User: How does this starting minibinder sit on its target, the desiccation-related protein At2g46140?

Target: MASADEKVVEEKASVISSLLDKAKGFFAEKLANIPTPEATVDDVDFKGVTRDGVDYHAKVSVKNPYSQSIPICQISYILKSATRTIASGTIPDPGSLVGSGTTVLDVPVKVAYSIAVSLMKDMCTDWDIDYQLDIGLTFDIPVVGDITIPVSTQGEIKLPSLRDFF

Starting binder: GYRERLRELRERFYEQLADVDNPKLQRAIQRLLDALERGGPGNRREVREAFIEFLDRLEENYEENPDLFVRLFDDILRFFARRD

Predicted complex (target, then binder):
Amino acid sequence: MASADEKVVEEKASVISSLLDKAKGFFAEKLANIPTPEATVDDVDFKGVTRDGVDYHAKVSVKNPYSQSIPICQISYILKSATRTIASGTIPDPGSLVGSGTTVLDVPVKVAYSIAVSLMKDMCTDWDIDYQLDIGLTFDIPVVGDITIPVSTQGEIKLPSLRDFF
Amino acid sequence: GYRERLRELRERFYEQLADVDNPKLQRAIQRLLDALERGGPGNRREVREAFIEFLDRLEENYEENPDLFVRLFDDILRFFARRD
């Protein structure tokens, strides 16, 4: 059960990783003369368990430098613990950025329950489980077209009452 | 506080197990709740072992009763995700 879910998650992550690598190379060259949205991950919170998995939501603030609304084509994410991919996915058509302002995006990150159970068992052996969340935000920028902006955050899995026991 | 949250967790677990005939899961839950009630740093090994046993029994019973799995797993994760 866990290995089948892990294989699917890793296959999706491979596609998303290619997108993010291209975006990082493109973004590193910085588009001269073209303002680009600026994004930061504000917070990552546990939201609950469903039959589809364990839900975490990342809040991402995105500042739109243009006076007009900018469509968001998709949001892609990879969540890792150490070298292990524990979640990945793509959210199509997540709305738009407000003109000349900051939009707070709510990025759902779903961890398959078999992976979540395995991770909880690993936490019982190791005290600290670090994560890295990589997010790709694809915007339809006027004249330029689709641009993917990578944003990343790192942290520890926040189960404070469980951590107190280990 | 912690004792109030644990009392609420125990009540939710008992309510959800009232009509469930799963002795292994019931014993695992009782062990976990008892370990959490004793608390303290000297009890860490017991809590660890009870939690692993709980996760094993919960995972084994997912296909039989997926709604129970979701509710119990959600309850325990929320309990551990909060701090008092």
């Amino acid at each position: 059960m866990a290995s089948a879910d892990e294989k699917v998650v890793e296959e999706k992550a491979s596609v998303i990783s290619s997108l993010l690598d291209k975006a990082k190379g493109f973004f590193a060259e910085k588009l001269a003369n073209i303002p680009t949205p600026e994004a930061t991950v504000d917070d990552v919170d546990f939201k609950g368990v469903t039959r589809d998995g364990v839900d975490y939501h990342a809040k991402v603030s995105v500042k739109n430098p243009y006076s007009q609304s900018i469509p968001i084509c998709q949001i892609s994410y990879i969540l890792k613990s150490a070298t292990r991919t524990i979640a990945s996915g793509t959210i199509p058509d997540p709305g738009s950025l407000v003109g000349s302002g900051t939009t707070v995006l709510d990025v759902p990150v779903k961890v398959a329950y078999s992976i979540a159970v395995s991770l909880m068992k690993d936490m019982c052996t190791d005290w600290d489980i670090d994560y890295q969340l990589d997010i790709g935000l694809t915007f339809d920028i006027p004249v330029v077209g689709d641009i993917t902006i990578p944003v990343s955050t790192q942290g520890e899995i926040k189960l404070p009452s469980l951590r107190d026991f280990f | 506080g912690y004792r109030e949250r644990l009392r609420e967790l125990r009540e939710r677990f008992y309510e959800q197990l009232a009509d469930v005939d799963n002795p292994k899961l019931q014993r695992a839950i009782q062990r976990l709740l008892d370990a959490l009630e004793r608390g303290g740093p000297g009890n860490r090994r017991e809590v660890r072992e009870a939690f692993i046993e709980f996760l094993d029994r919960l995972e084994e019973n997912y296909e039989e009763n997926p709604d129970l799995f979701v509710r119990l797993f959600d309850d325990i994760l929320r309990f551990f995700a909060r701090r008092d």

Model: Every structure and outcome here is computed, not measured. The binder mainly uses its third and fourth helices. Its Leu55, Phe73 and Leu77 gather around target Met120, while its Phe80 rests against target Leu159, Leu162 and Phe165. Binder Asp56 and Glu59 form salt bridges with target Lys121, and binder Asp67 forms one with target Arg51.

User: What's the verdict on the first trial, the binder mutations Asn43His+Val70Ala?

Model: Favourable: predicted binding improves, making this the running best. In helix 4, Ala70 keeps valine's contacts with target Val49 and Thr50 but drops Arg51. Loop position 43 has no steady contact either way. A smaller side chain may let the helix settle better, but neither mutation is isolated.

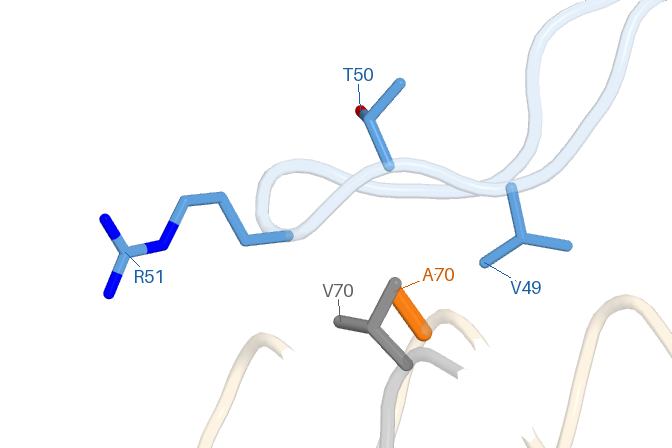
Val70Ala beside target Val49, Thr50 and Arg51, with the old side chain gray, the new one orange and target residues blue. These views use one predicted model apiece and draw its polar contacts as dashes; some don't hold up in repeat predictions, and the text doesn't count them.

User: What would you expect from Arg78Phe+Phe80Leu?

Model: Expect weaker binding than the running best. Arg78 lies against target Phe46 and hydrogen-bonds to the Lys47 backbone; phenylalanine does neither. Leu80 loses target Leu159 and the backbone-to-backbone bond with Ser161, perhaps because it fills less space.

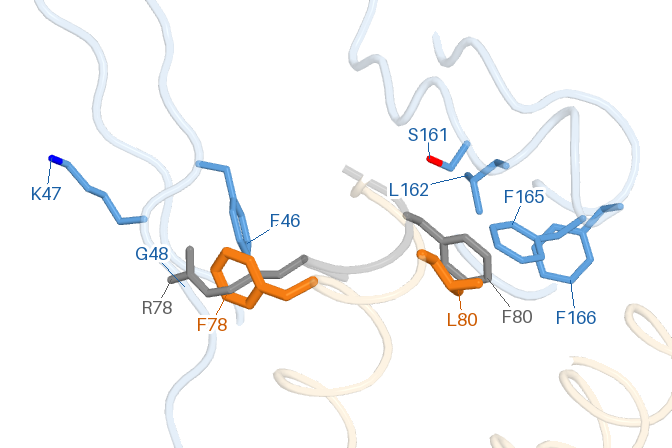
Phe80Leu and Arg78Phe with target Phe46, Lys47, Ser161 and Leu162.

User: How does Val47Arg+Ala70Val affect recognition of the target?

Model: Predicted recognition looks essentially the same, so neither is kept. In helix 3, Arg47 retains target Phe165 and Phe166 and adds a hydrogen bond to the Phe165 backbone. Val70 regains target Arg51. These extra contacts bring no net gain, though opposing effects could be cancelling.

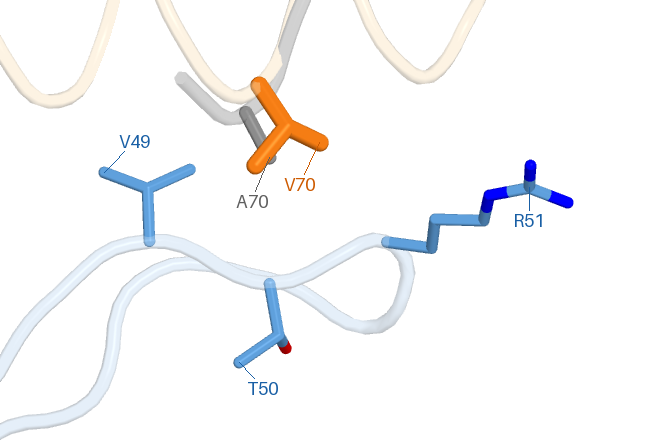
Ala70Val beside target Val49, Thr50 and Arg51.

User: What's the verdict on Gly39Pro+Val47Arg+Phe80Leu?

Model: Unfavourable, with weaker predicted binding. Loop position 39 stays off the interface, and Arg47 makes its backbone bond again. Leu80 loses target Leu159 and Leu162, making it a plausible cause, although proline could also strain the loop.

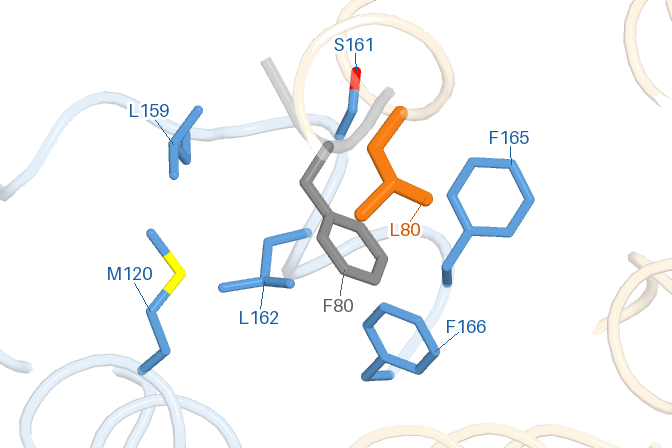
Phe80Leu near target Leu159, Leu162, Phe165 and Phe166.

User: What would you expect from Arg5Gln+Arg78Val?

Model: Expect much weaker binding. Arg5, in helix 1, only grazes target Ser161, and glutamine makes no steady contact. Val78 loses target Phe46 and Lys47, and binder Ala70 and Leu77 also shed contacts. Arginine's reach and hydrogen-bonding tip may secure helix 4 along this strand.

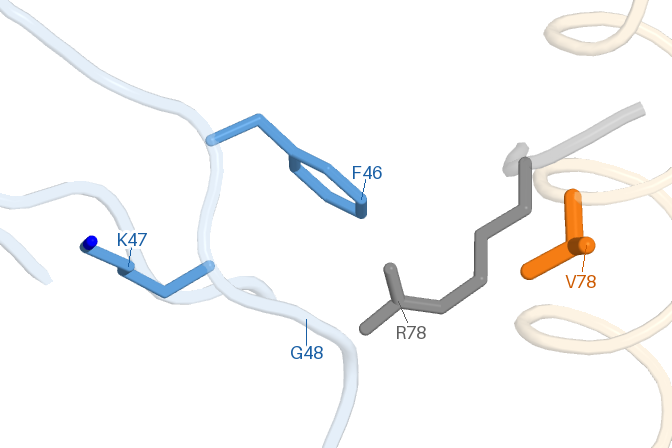
Arg78Val beside target Phe46, Lys47 and Gly48.

User: How does Ile52Ser+Phe73Gln affect recognition?

Model: Predicted recognition suffers badly. Position 52, in helix 3, is marginal before and after. Phe73 spans target Val49, Val54, Ala116, Val117 and Met120. Glutamine keeps only Val49 and Met120 of these, and its new hydrogen bond to target Tyr113 seems poor compensation for uncovering a hydrophobic patch.

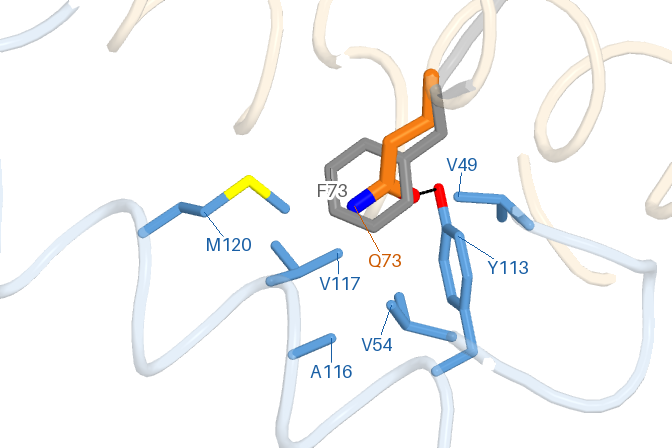
Phe73Gln among target Val49, Val54, Tyr113, Ala116, Val117 and Met120.

User: What's the verdict on Leu77Thr+Phe80Met?

Model: Unfavourable: modelled binding weakens. Leu77 touches target Phe46, Val54 and Met120, whereas the smaller, more polar threonine just brushes Phe46 and Met120. Flexible Met80 loses target Leu159 and the backbone pairing with Ser161. Either could contribute.

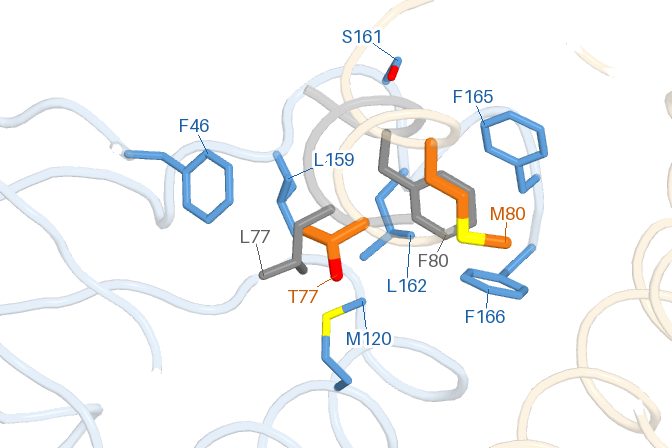
Phe80Met and Leu77Thr near target Phe46, Met120, Leu159 and Ser161.

User: What would you expect from Gln26Lys+Tyr62Phe+Arg82Gln?

Model: Weaker binding is likely. Position 26, in helix 2, has no steady contact either way. Lacking tyrosine's hydroxyl, Phe62 in helix 3 keeps target Tyr113 but loses Arg51, including a hydrogen bond to its backbone. In the binder's tail, Gln82 loses the backbone bond to target Ser161. Both polar links may matter.

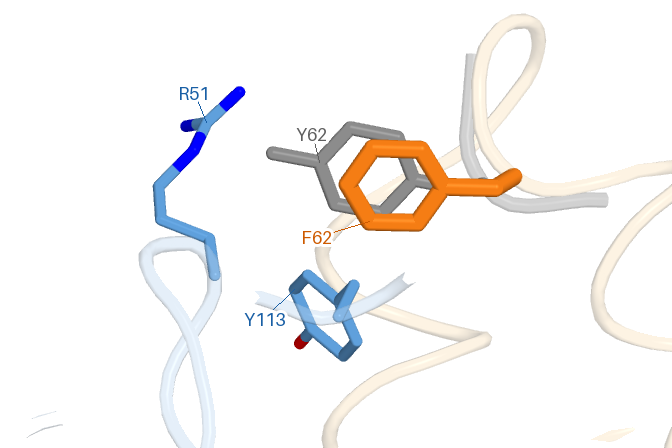
Tyr62Phe beside target Arg51 and Tyr113.

User: How does Arg48Lys+Leu77Ile+Ala81Arg affect recognition?

Model: Predicted recognition improves, and all three join the running best. Lys48, in helix 3, keeps target Phe166 but drops Cys124, and Ile77 keeps only target Phe46. Ala81 merely skims target Lys158 through Ser161, whereas Arg81 reaches Phe46. Arginine can lie favourably against an aromatic ring, which may offset the losses, but the credit belongs to the set.

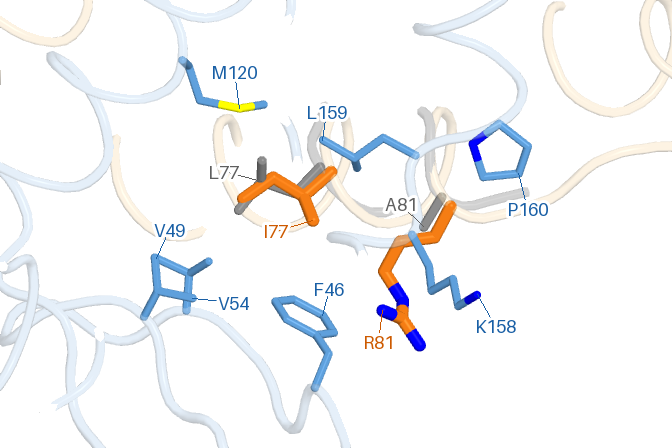
Leu77Ile and Ala81Arg near target Phe46, Val54, Met120 and Leu159.

User: What's the verdict on Phe51Tyr+Phe80Asn+Arg81Glu?

Model: Unfavourable, with predicted binding below the new running best. In helix 3, Tyr51 gains contacts, including a hydrogen bond to the target Pro160 backbone, but leaves Met120. Asn80 bonds to the target Ser161 backbone while giving up Leu159 and Leu162, and Glu81 loses target Phe46. The lost packing probably outweighs the new bonds.

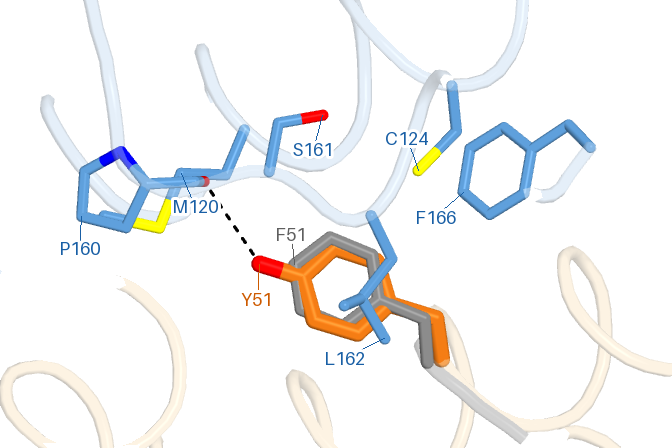
Phe51Tyr among target Met120, Cys124, Pro160 and Leu162.

User: What would you expect from Val47Ile+Leu55Val?

Model: Expect far weaker binding. Ile47 trades target Phe165 for Leu162 and Phe166. Leu55 reaches target Val117, Met120 and Lys121, but valine touches only Lys121. Being shorter and less suited to helices, it may leave a gap in the middle of the interface.

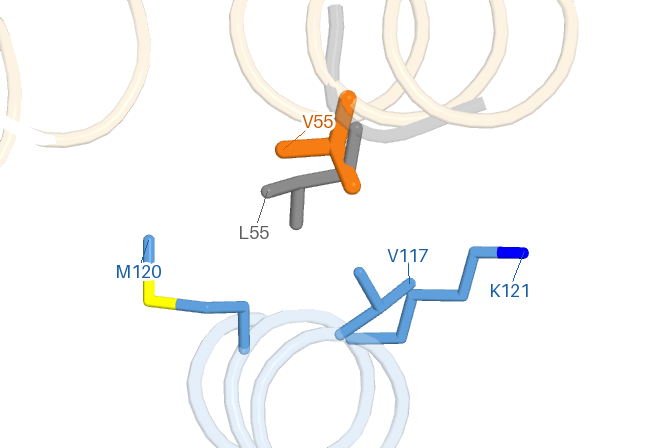
Leu55Val facing target Val117, Met120 and Lys121.

User: How does Phe80Leu+Arg82Glu affect recognition?

Model: Modelled recognition suffers greatly. Leu80 keeps only target Leu162, losing Leu159 and Ser161, and Glu82 loses its position's backbone bond to Ser161. Together they appear to loosen the binder's tail from this stretch of the target.

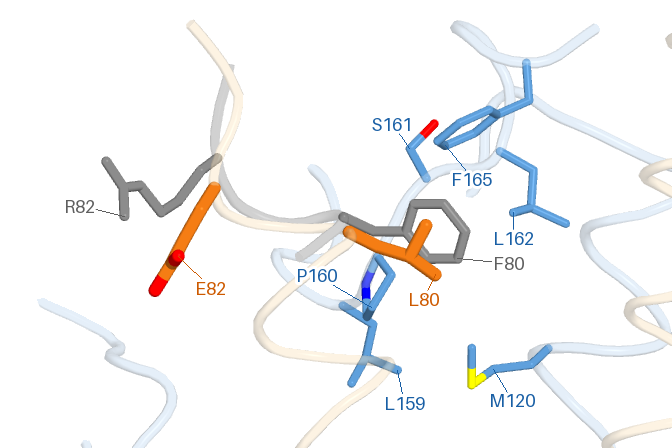
Phe80Leu and Arg82Glu near target Leu159, Pro160, Ser161 and Leu162.

User: What's the verdict on Arg78Phe+Phe79Tyr?

Model: Unfavourable: predicted binding drops. Phe78 again loses target Phe46 and Lys47. Position 79 goes from grazing target Ser161 to resting on Phe165, apparently too little to compensate. Binder Glu59 also loses its salt bridge to target Lys121.

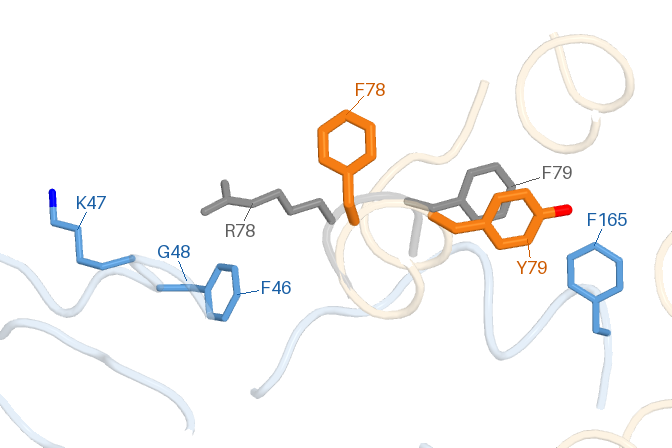
Arg78Phe and Phe79Tyr with target Phe46, Lys47 and Phe165.

User: What would you expect from Val47Glu+Phe73Asn+Phe79Ala?

Model: Expect much weaker binding. The prediction finds no reliable placement, so the new contacts are unknown. Val47 touches target Phe165, Phe73 covers the patch around target Val117, and Phe79 is peripheral. Removing so much hydrophobic surface could harm the interface, the binder's fold, or both.

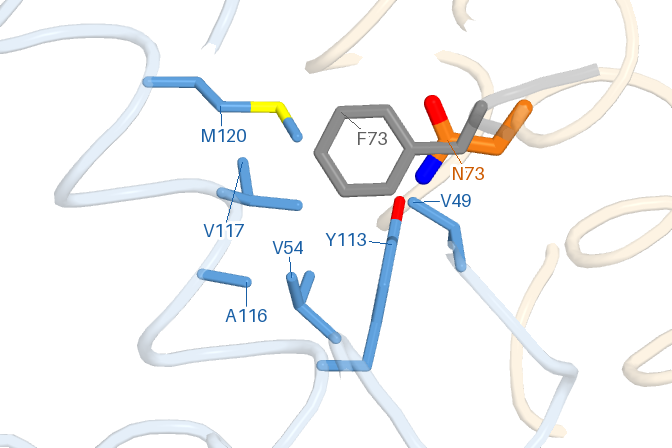
Phe73Asn with target Val49, Val54, Tyr113, Val117 and Met120.

User: How does Tyr62Glu+Asp74Asn affect recognition?

Model: Predicted recognition suffers. In helix 4, Asn74 preserves aspartate's packing and hydrogen bond to the target Val49 backbone. Glu62 keeps target Tyr113 but loses Arg51, as phenylalanine does. That is the more visible loss, though the altered charges may also count.

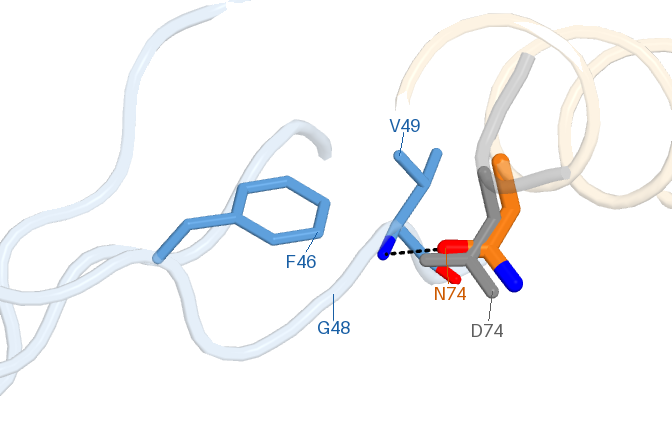
Asp74Asn beside target Phe46, Gly48 and Val49.

User: Which design comes out best overall?

Model: The one carrying Asn43His+Arg48Lys+Val70Ala+Leu77Ile+Ala81Arg. It is predicted to bind far better than the start, with a confidently modelled interface.

Final binder: GYRERLRELRERFYEQLADVDNPKLQRAIQRLLDALERGGPGHRREVKEAFIEFLDRLEENYEENPDLFARLFDDIIRFFRRRD

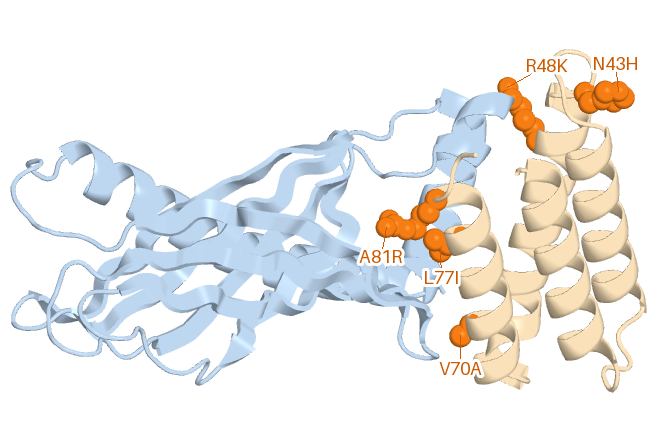
The final complex, with the target pale blue, the binder pale orange and side chains that differ from the start as orange spheres.

User: What does this target want from a binder?

Model: The predictions favour large hydrophobic side chains at the centre: binder Phe73 over target Val49, Val54 and Val117, Leu55 and Phe51 against target Met120, and Phe80 against target Leu159 and Leu162. Binder Ile77, Arg78 and Arg81 surround target Phe46, and a small alanine fits at binder position 70.

Around the edge, the best design keeps binder Tyr62, Asp74 and Arg78 bonded to the target backbone, Arg82 linked to target Ser161, and acidic side chains facing target Lys121 and Arg51.

Since mutations come in groups, individual roles remain inferences. Still, the predictions argue against shrinking binder positions 55, 73 or 80, making 73, 77 or 80 polar, or replacing Tyr62, Arg78 or Arg82. A new hydrogen bond does not appear to repay lost hydrophobic packing.